Engineer: A tyrosine sits near the end of a target strand, just ahead of a loop bearing a phenylalanine. This aromatic patch belongs to a DUF4279 domain-containing protein from Chitinophaga caseinilytica, and we start with a 91-residue minibinder.

The target sequence: MDKVSIALKYSKFSDSIEDISNELVLVPTDSNVKGERYSLKSHDGRIEKQYQYNYWEYRFVIETDVWIQTIANSFVDEVVEPRKEQLKRIASNGQLEFFISAELYGMANPGFHFEKETIALLAYIGAEIDIDLYNFTAKG

The starting binder: MARDRVLLVEQEVEVDGHVYRARLYLEDDEYVTIVVRVYAVGGDEPLRVYRKRRRVHSPREIEEYQELVAGGRIEELATSNFDVDDPDDDD

Predicted complex (target, then binder):
Amino acid sequence: MDKVSIALKYSKFSDSIEDISNELVLVPTDSNVKGERYSLKSHDGRIEKQYQYNYWEYRFVIETDVWIQTIANSFVDEVVEPRKEQLKRIASNGQLEFFISAELYGMANPGFHFEKETIALLAYIGAEIDIDLYNFTAKG
Amino acid sequence: MARDRVLLVEQEVEVDGHVYRARLYLEDDEYVTIVVRVYAVGGDEPLRVYRKRRRVHSPREIEEYQELVAGGRIEELATSNFDVDDPDDDD
């Protein structure tokens, strides 16, 4: 089974996490508040850092044999399209990303296809696309 | 530390007479960079260098990269997924 992750990622905005969540009517799966401290494991022990900017994320993770394109299309249809005006509005005040990632363990390396309607939607809202794929299919 | 680079994870594996050494760095609190150097066993000059740089936003994402590097599939990770870079570059 492949491990697939699809997300909306929004960063470097000044509104509160709560305001973004209410605007989009979504409960974020992760968030950072600029200036808050966090602890991170490093090679030489734990270090303390501060978040350098606000971050808001709505991320879907699944292990599946379903083609990644199908999962991405469902996310666009169910999450992105219904919120396009709200997303367009917030994107002008930060950085908005449509994120796709996968670890591929299946026998085939699938291609990606974006319908022109999807491309137009992402351009309209002002979202970037970020894709991160890891091919582990060579061994099997 | 005042520098913009923190070493998060180092891992080494030997495959087929070659040593793959991977390092995961956090850079500018906003990027991770994975560097994998390949050496002949007993050698001190890299035969090949692989690099991948990705934007990260959260500790959860950083931890995912830490797990990816620490997991021991460094040879497969690098050879199938990363950009080849000049072995003579300083890090």

Analyst: All structures and binding effects here come from computational prediction, not laboratory measurement.

Engineer: The first design mutates a binder loop, glutamate 75 to aspartate and glutamate 76 to tyrosine. Glu75 grazes target Lys139, while Glu76 rests against target Phe136 and Lys139. What happens?

Analyst: The pair is predicted to be tolerated, so the starting binder remains the current lead. Asp75 has no lasting contact, and Tyr76 keeps only Phe136. Neither glutamate seems essential.

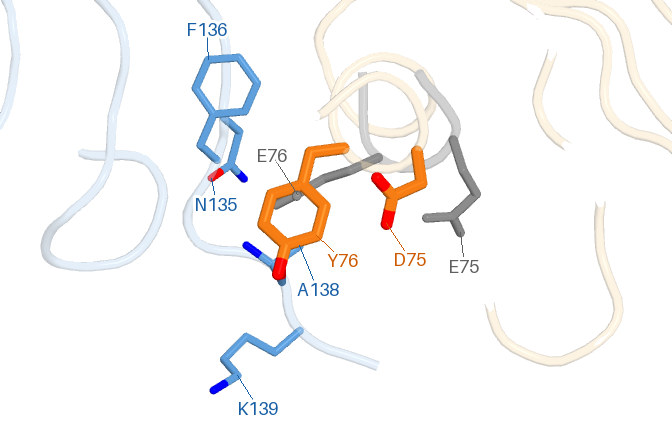
Glutamate 75 to aspartate and glutamate 76 to tyrosine near Phe136 and Lys139, with old side chains gray, new ones orange and target residues blue. Dashes in these pictures mark polar contacts in a single prediction; the description keeps to bonds found in a majority of the models.

Engineer: What about arginine 55 to leucine with glutamate 76 to histidine? Arg55, on the binder's fourth strand, forms salt bridges with target Glu97 and Glu128.

Analyst: Predicted affinity holds steady. Leu55 loses the bridges, while His76 touches target Phe136 and hydrogen-bonds to the Ala138 backbone. The bridges may be worth little, or the changes may offset.

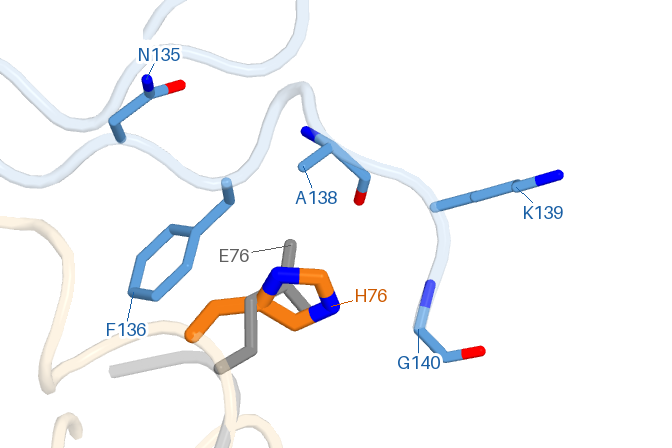
Glutamate 76 to histidine beside target Phe136, Ala138 and Lys139.

Engineer: Next is leucine 7 to glutamine with arginine 55 to serine. Leu7, on the first strand, lies against target His43 and pairs with its backbone.

Analyst: The predicted effect is neutral. Gln7 preserves both interactions, plausibly because backbone pairing needs no particular side chain. Ser55 leaves the target, again suggesting that Arg55 is dispensable.

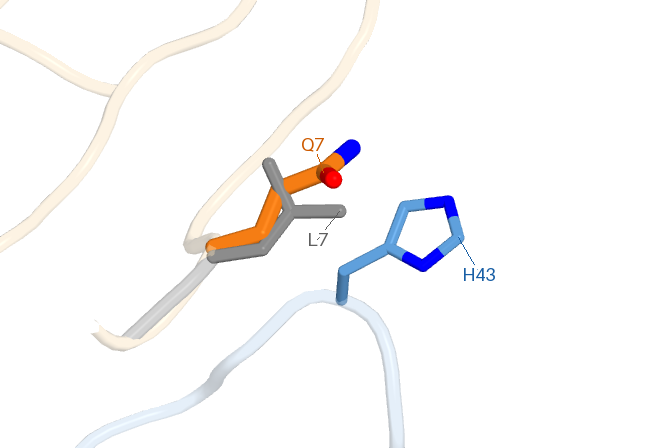
Leucine 7 to glutamine beside target His43.

Engineer: And arginine 54 to serine with glutamate 75 to tryptophan? Arg54, also on the fourth strand, bridges to target Asp130 and Asp132.

Analyst: These are predicted to be tolerated, though not adopted. Ser54 only brushes target Asp132 and Tyr134, and Trp75 finds no partner. Exposed salt bridges compete with water, which may explain the indifference.

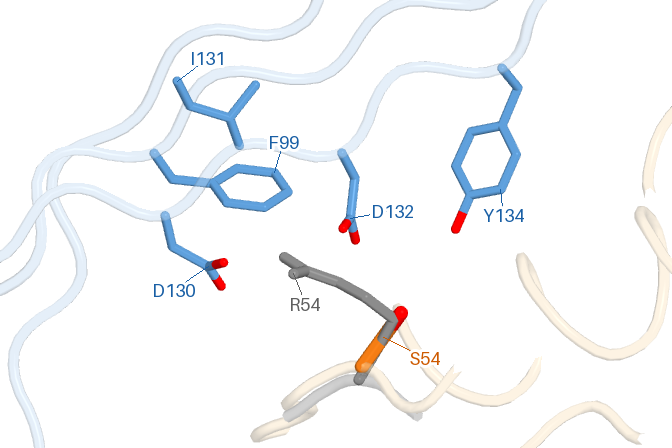
Arginine 54 to serine near target Asp130, Asp132 and Tyr134.

Engineer: How does leucine 77 to arginine fare? This loop leucine leans on target Tyr134 and Phe136.

Analyst: Predicted affinity rises, making this the current lead. Arg77 reaches to target Lys139 instead. Binder Ile34 now meets Tyr134, while binder Lys52 and Ala78 hydrogen-bond to the backbone of target Leu133 and Asn135, respectively. The gain probably comes from the loop reseating, since arginine and lysine have no charge attraction.

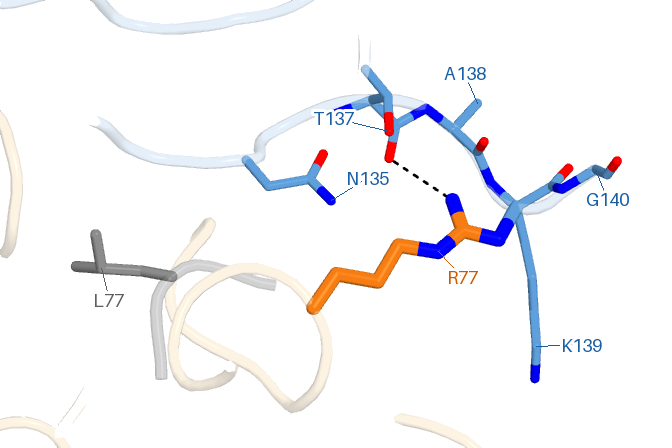
Leucine 77 to arginine near target Thr137, Ala138 and Lys139, with the old binder laid onto the new pose.

Engineer: Ile34, on the third strand, now touches target Tyr134. What does isoleucine 34 to proline do?

Analyst: It is predicted to be severely damaging. Pro34 loses the tyrosine, and binder Lys52 loses its bond to target Leu133. Proline lacks a backbone NH and likely distorts the binder's sheet.

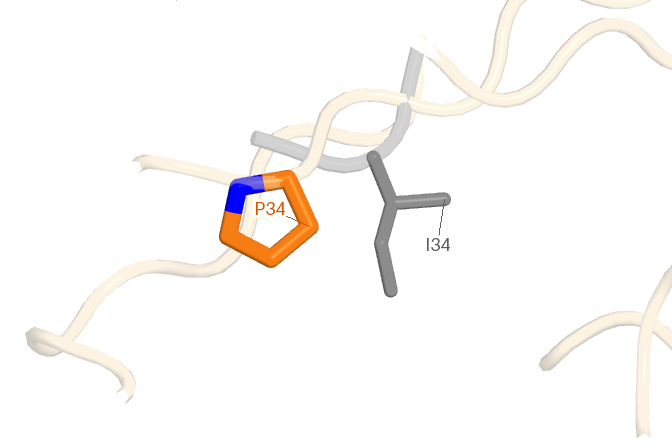
Isoleucine 34 to proline, with the old binder laid onto the new pose and no target residue close enough to draw.

Engineer: Consider arginine 77 to methionine with phenylalanine 82 to methionine. In the binder loop, Arg77 contacts target Lys139 and Phe82 contacts target Tyr134.

Analyst: The calculation disfavors them. Met77 turns to Tyr134, Met82 disengages, and the Ile34 contact and Lys52 backbone bond disappear. The loop seems to slip toward its starting arrangement, though either mutation could be responsible.

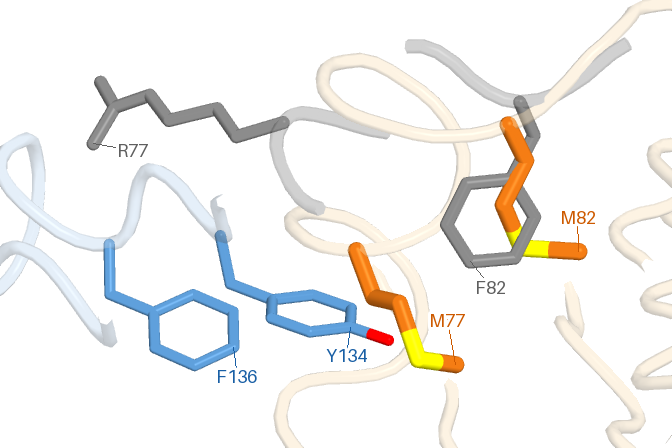
Arginine 77 to methionine and phenylalanine 82 to methionine near target Tyr134 and Phe136, with the old binder laid onto the new pose.

Engineer: Then tyrosine 31 to histidine with isoleucine 74 to leucine? Tyr31, on the third strand, has no regular target contact, and loop residue Ile74 just skims target Phe136.

Analyst: The predicted effect is positive, and the current lead takes both. His31 stays off the target, while Leu74 settles against Phe136, although binder Ala78 loses its backbone bond. Leucine's shape may suit the ring better, but an indirect contribution from His31 cannot be excluded.

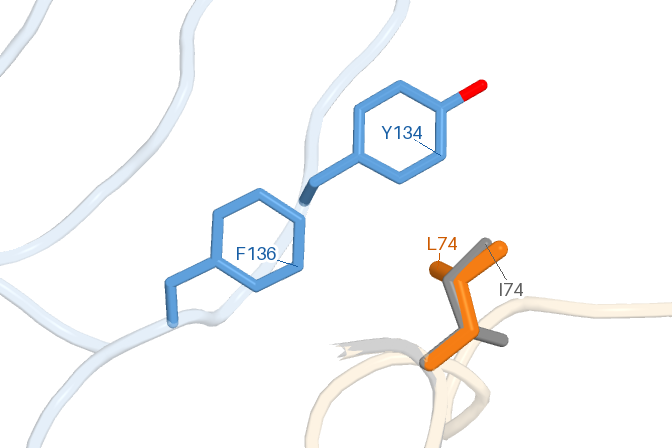
Isoleucine 74 to leucine beside target Tyr134 and Phe136.

Engineer: What of leucine 7 to isoleucine with leucine 8 to histidine? Both leucines pair with the backbone of target His43, and Leu8 also touches target Ser42.

Analyst: Predicted affinity falls sharply. Ile7 shifts to Ser42, His8 hardly reaches His43, and the backbone pairing is gone. That loss is the likely cause, though the mutations cannot be separated.

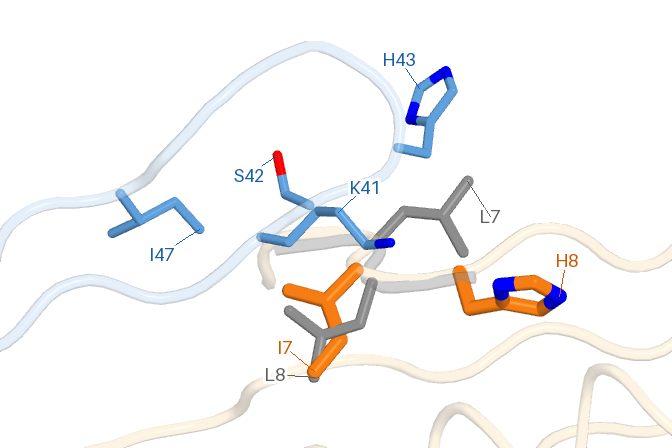
Leucine 7 to isoleucine and leucine 8 to histidine near target Ser42 and His43.

Engineer: Take glutamate 64 to leucine with alanine 78 to valine. Glu64, on the helix, bridges to target Arg59, and loop residue Ala78 nestles against target Phe136.

Analyst: This design is disfavored by the calculation. Leu64 forfeits the bridge, Val78 leaves Phe136, and binder Asn81 loses its bond to the backbone of target Leu133. Valine may crowd the loop, but the lost bridge could also matter.

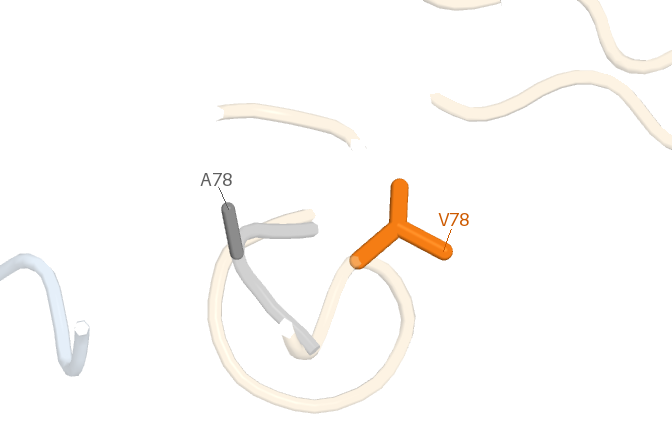
Alanine 78 to valine, with the old binder laid onto the new pose and no target residue close enough to draw.

Engineer: And aspartate 29 to isoleucine? This loop aspartate bridges to target Lys49 and touches target Gln52.

Analyst: Predicted affinity is essentially unchanged. Ile29 keeps Gln52 without the bridge, so that charge pair seems to add little.

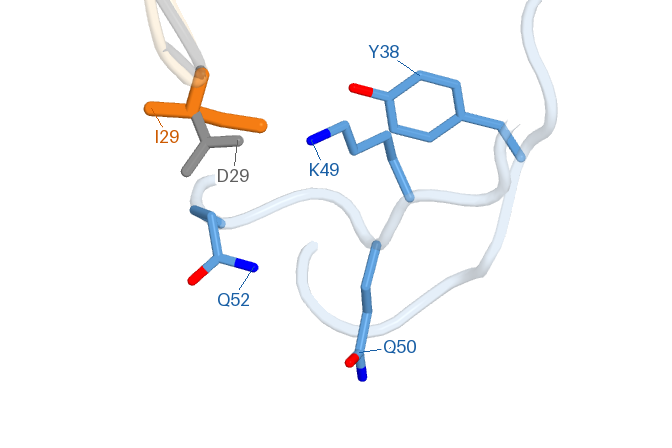
Aspartate 29 to isoleucine near target Lys49 and Gln52.

Engineer: Now arginine 73 to leucine with asparagine 81 to leucine, both in the loop. Arg73 bridges to target Glu103 and lies against Phe136, while Asn81 bonds to the backbone of target Leu133.

Analyst: The predicted effect is strongly negative. Leu73 touches target Tyr134 and Phe136, but Leu81 detaches, and binder Ile34 and Leu74 lose their aromatic partners. Leucines cannot replace the polar links that probably position this loop.

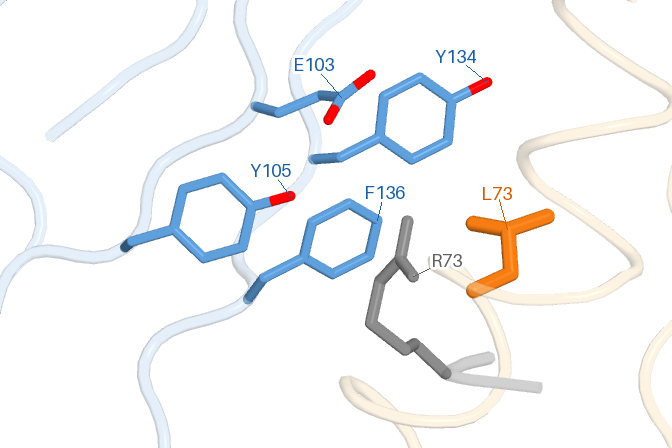
Arginine 73 to leucine near target Glu103, Tyr134 and Phe136.

Engineer: What about arginine 73 to isoleucine alone, at that same contact with target Glu103 and Phe136?

Analyst: It is predicted to be damaging. Ile73 retains Phe136 but not the bridge, and binder Ile34, Leu68 and Leu74 each lose a contact. This isolates Arg73, whose charge and reach appear to hold its neighbors in place.

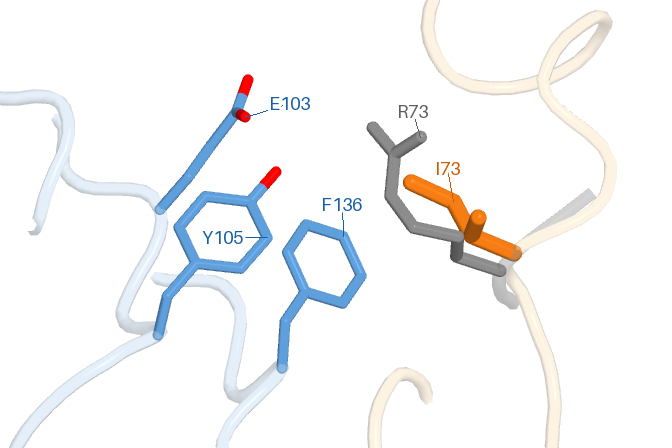
Arginine 73 to isoleucine near target Glu103 and Phe136.

Engineer: On the helix, how about isoleucine 62 to threonine with glutamate 64 to arginine? Ile62 touches target Leu40, and Glu64 pairs with target Arg59.

Analyst: The calculation shows no preference. Thr62 still reaches Leu40, and Arg64 lies against Arg59 despite their like charges. The bridge looks optional, which points suspicion toward valine in the earlier design with Leu64.

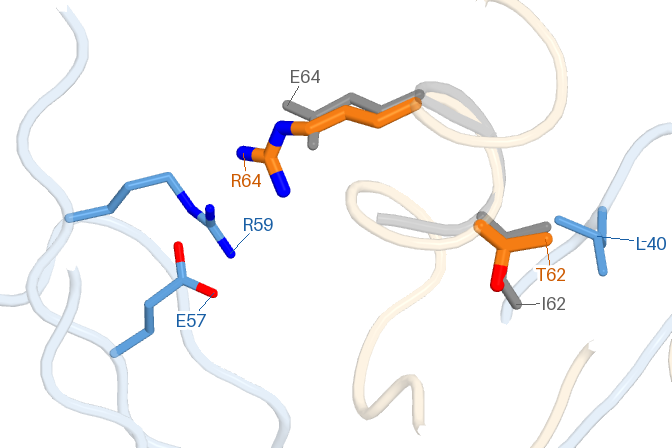
Isoleucine 62 to threonine and glutamate 64 to arginine near target Leu40 and Arg59.

Engineer: Also on the helix, proline 59 to alanine with glutamine 66 to alanine? Pro59 sits against target Tyr38 and Tyr51, and Gln66 bonds to the backbone of target Lys41.

Analyst: Both together are predicted to be tolerated, leaving the current lead in place. Ala59 keeps Tyr38, and its backbone hydrogen-bonds to Tyr51, perhaps offsetting the bond that Ala66 gives up.

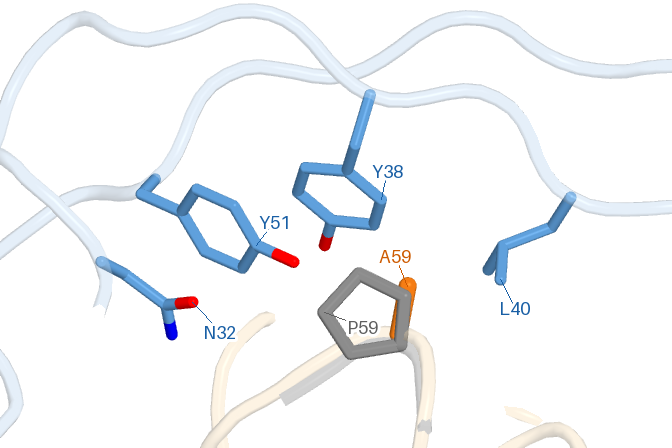
Proline 59 to alanine near target Tyr38 and Tyr51.

Engineer: What follows from arginine 73 to glycine with phenylalanine 82 to lysine? The old residues engage target Glu103 and Phe136, and target Tyr134, respectively.

Analyst: Predicted affinity falls. Neither replacement holds the target, and binder Arg77 loses a bond to the backbone of target Thr137. Uncovering the aromatic patch is a plausible cause, with each mutation's share unknown.

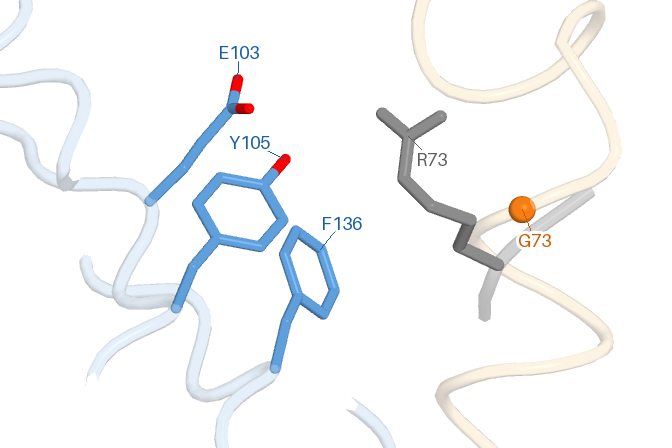
Arginine 73 to glycine near target Glu103 and Phe136.

Engineer: And alanine 78 to tyrosine, where the methyl group meets target Phe136?

Analyst: The predicted effect is negative. Tyr78 touches target Asn135 and Phe136, yet binder Ile34, Leu68 and Leu74 lose contacts. As suspected with valine, extra bulk probably displaces the loop.

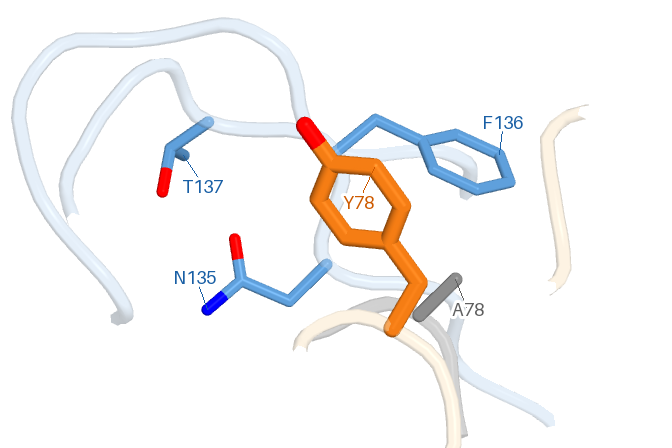
Alanine 78 to tyrosine near target Asn135, Phe136 and Thr137.

Engineer: Which design comes out best overall?

Analyst: The one carrying leucine 77 to arginine, tyrosine 31 to histidine and isoleucine 74 to leucine. It is favored over the start, with a confidently predicted interface.

Its sequence: MARDRVLLVEQEVEVDGHVYRARLYLEDDEHVTIVVRVYAVGGDEPLRVYRKRRRVHSPREIEEYQELVAGGRLEERATSNFDVDDPDDDD

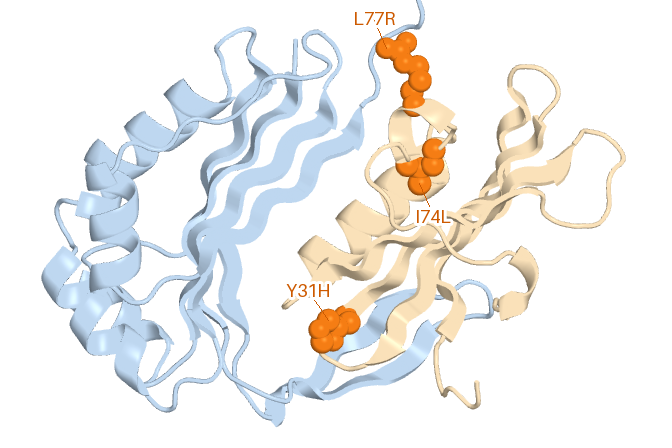
The whole final complex, target pale blue and binder pale orange, with side chains that differ from the start as orange spheres.

Engineer: So what does this target want from a binder?

Analyst: The predictions favor close nonpolar cover for target Tyr134 and Phe136, supplied by binder Ile34, Leu68, Leu74, Phe82 and a small Ala78. Around that patch they favor polar anchors: Arg73 pairing with target Glu103, Arg77 bonding to target Thr137 and Ala138, and probably Asn81 bonding to the backbone of target Leu133. Binder positions 7 and 8 appear to need side chains that preserve backbone pairing with target His43.

The salt bridges from binder positions 29, 54, 55 and 64 look negotiable, as do the side chains at 75 and 76. The calculations argue against proline in the strand at 34, bulk at 78, and trading Arg73 for a nonpolar residue, even one that still touches the aromatic patch.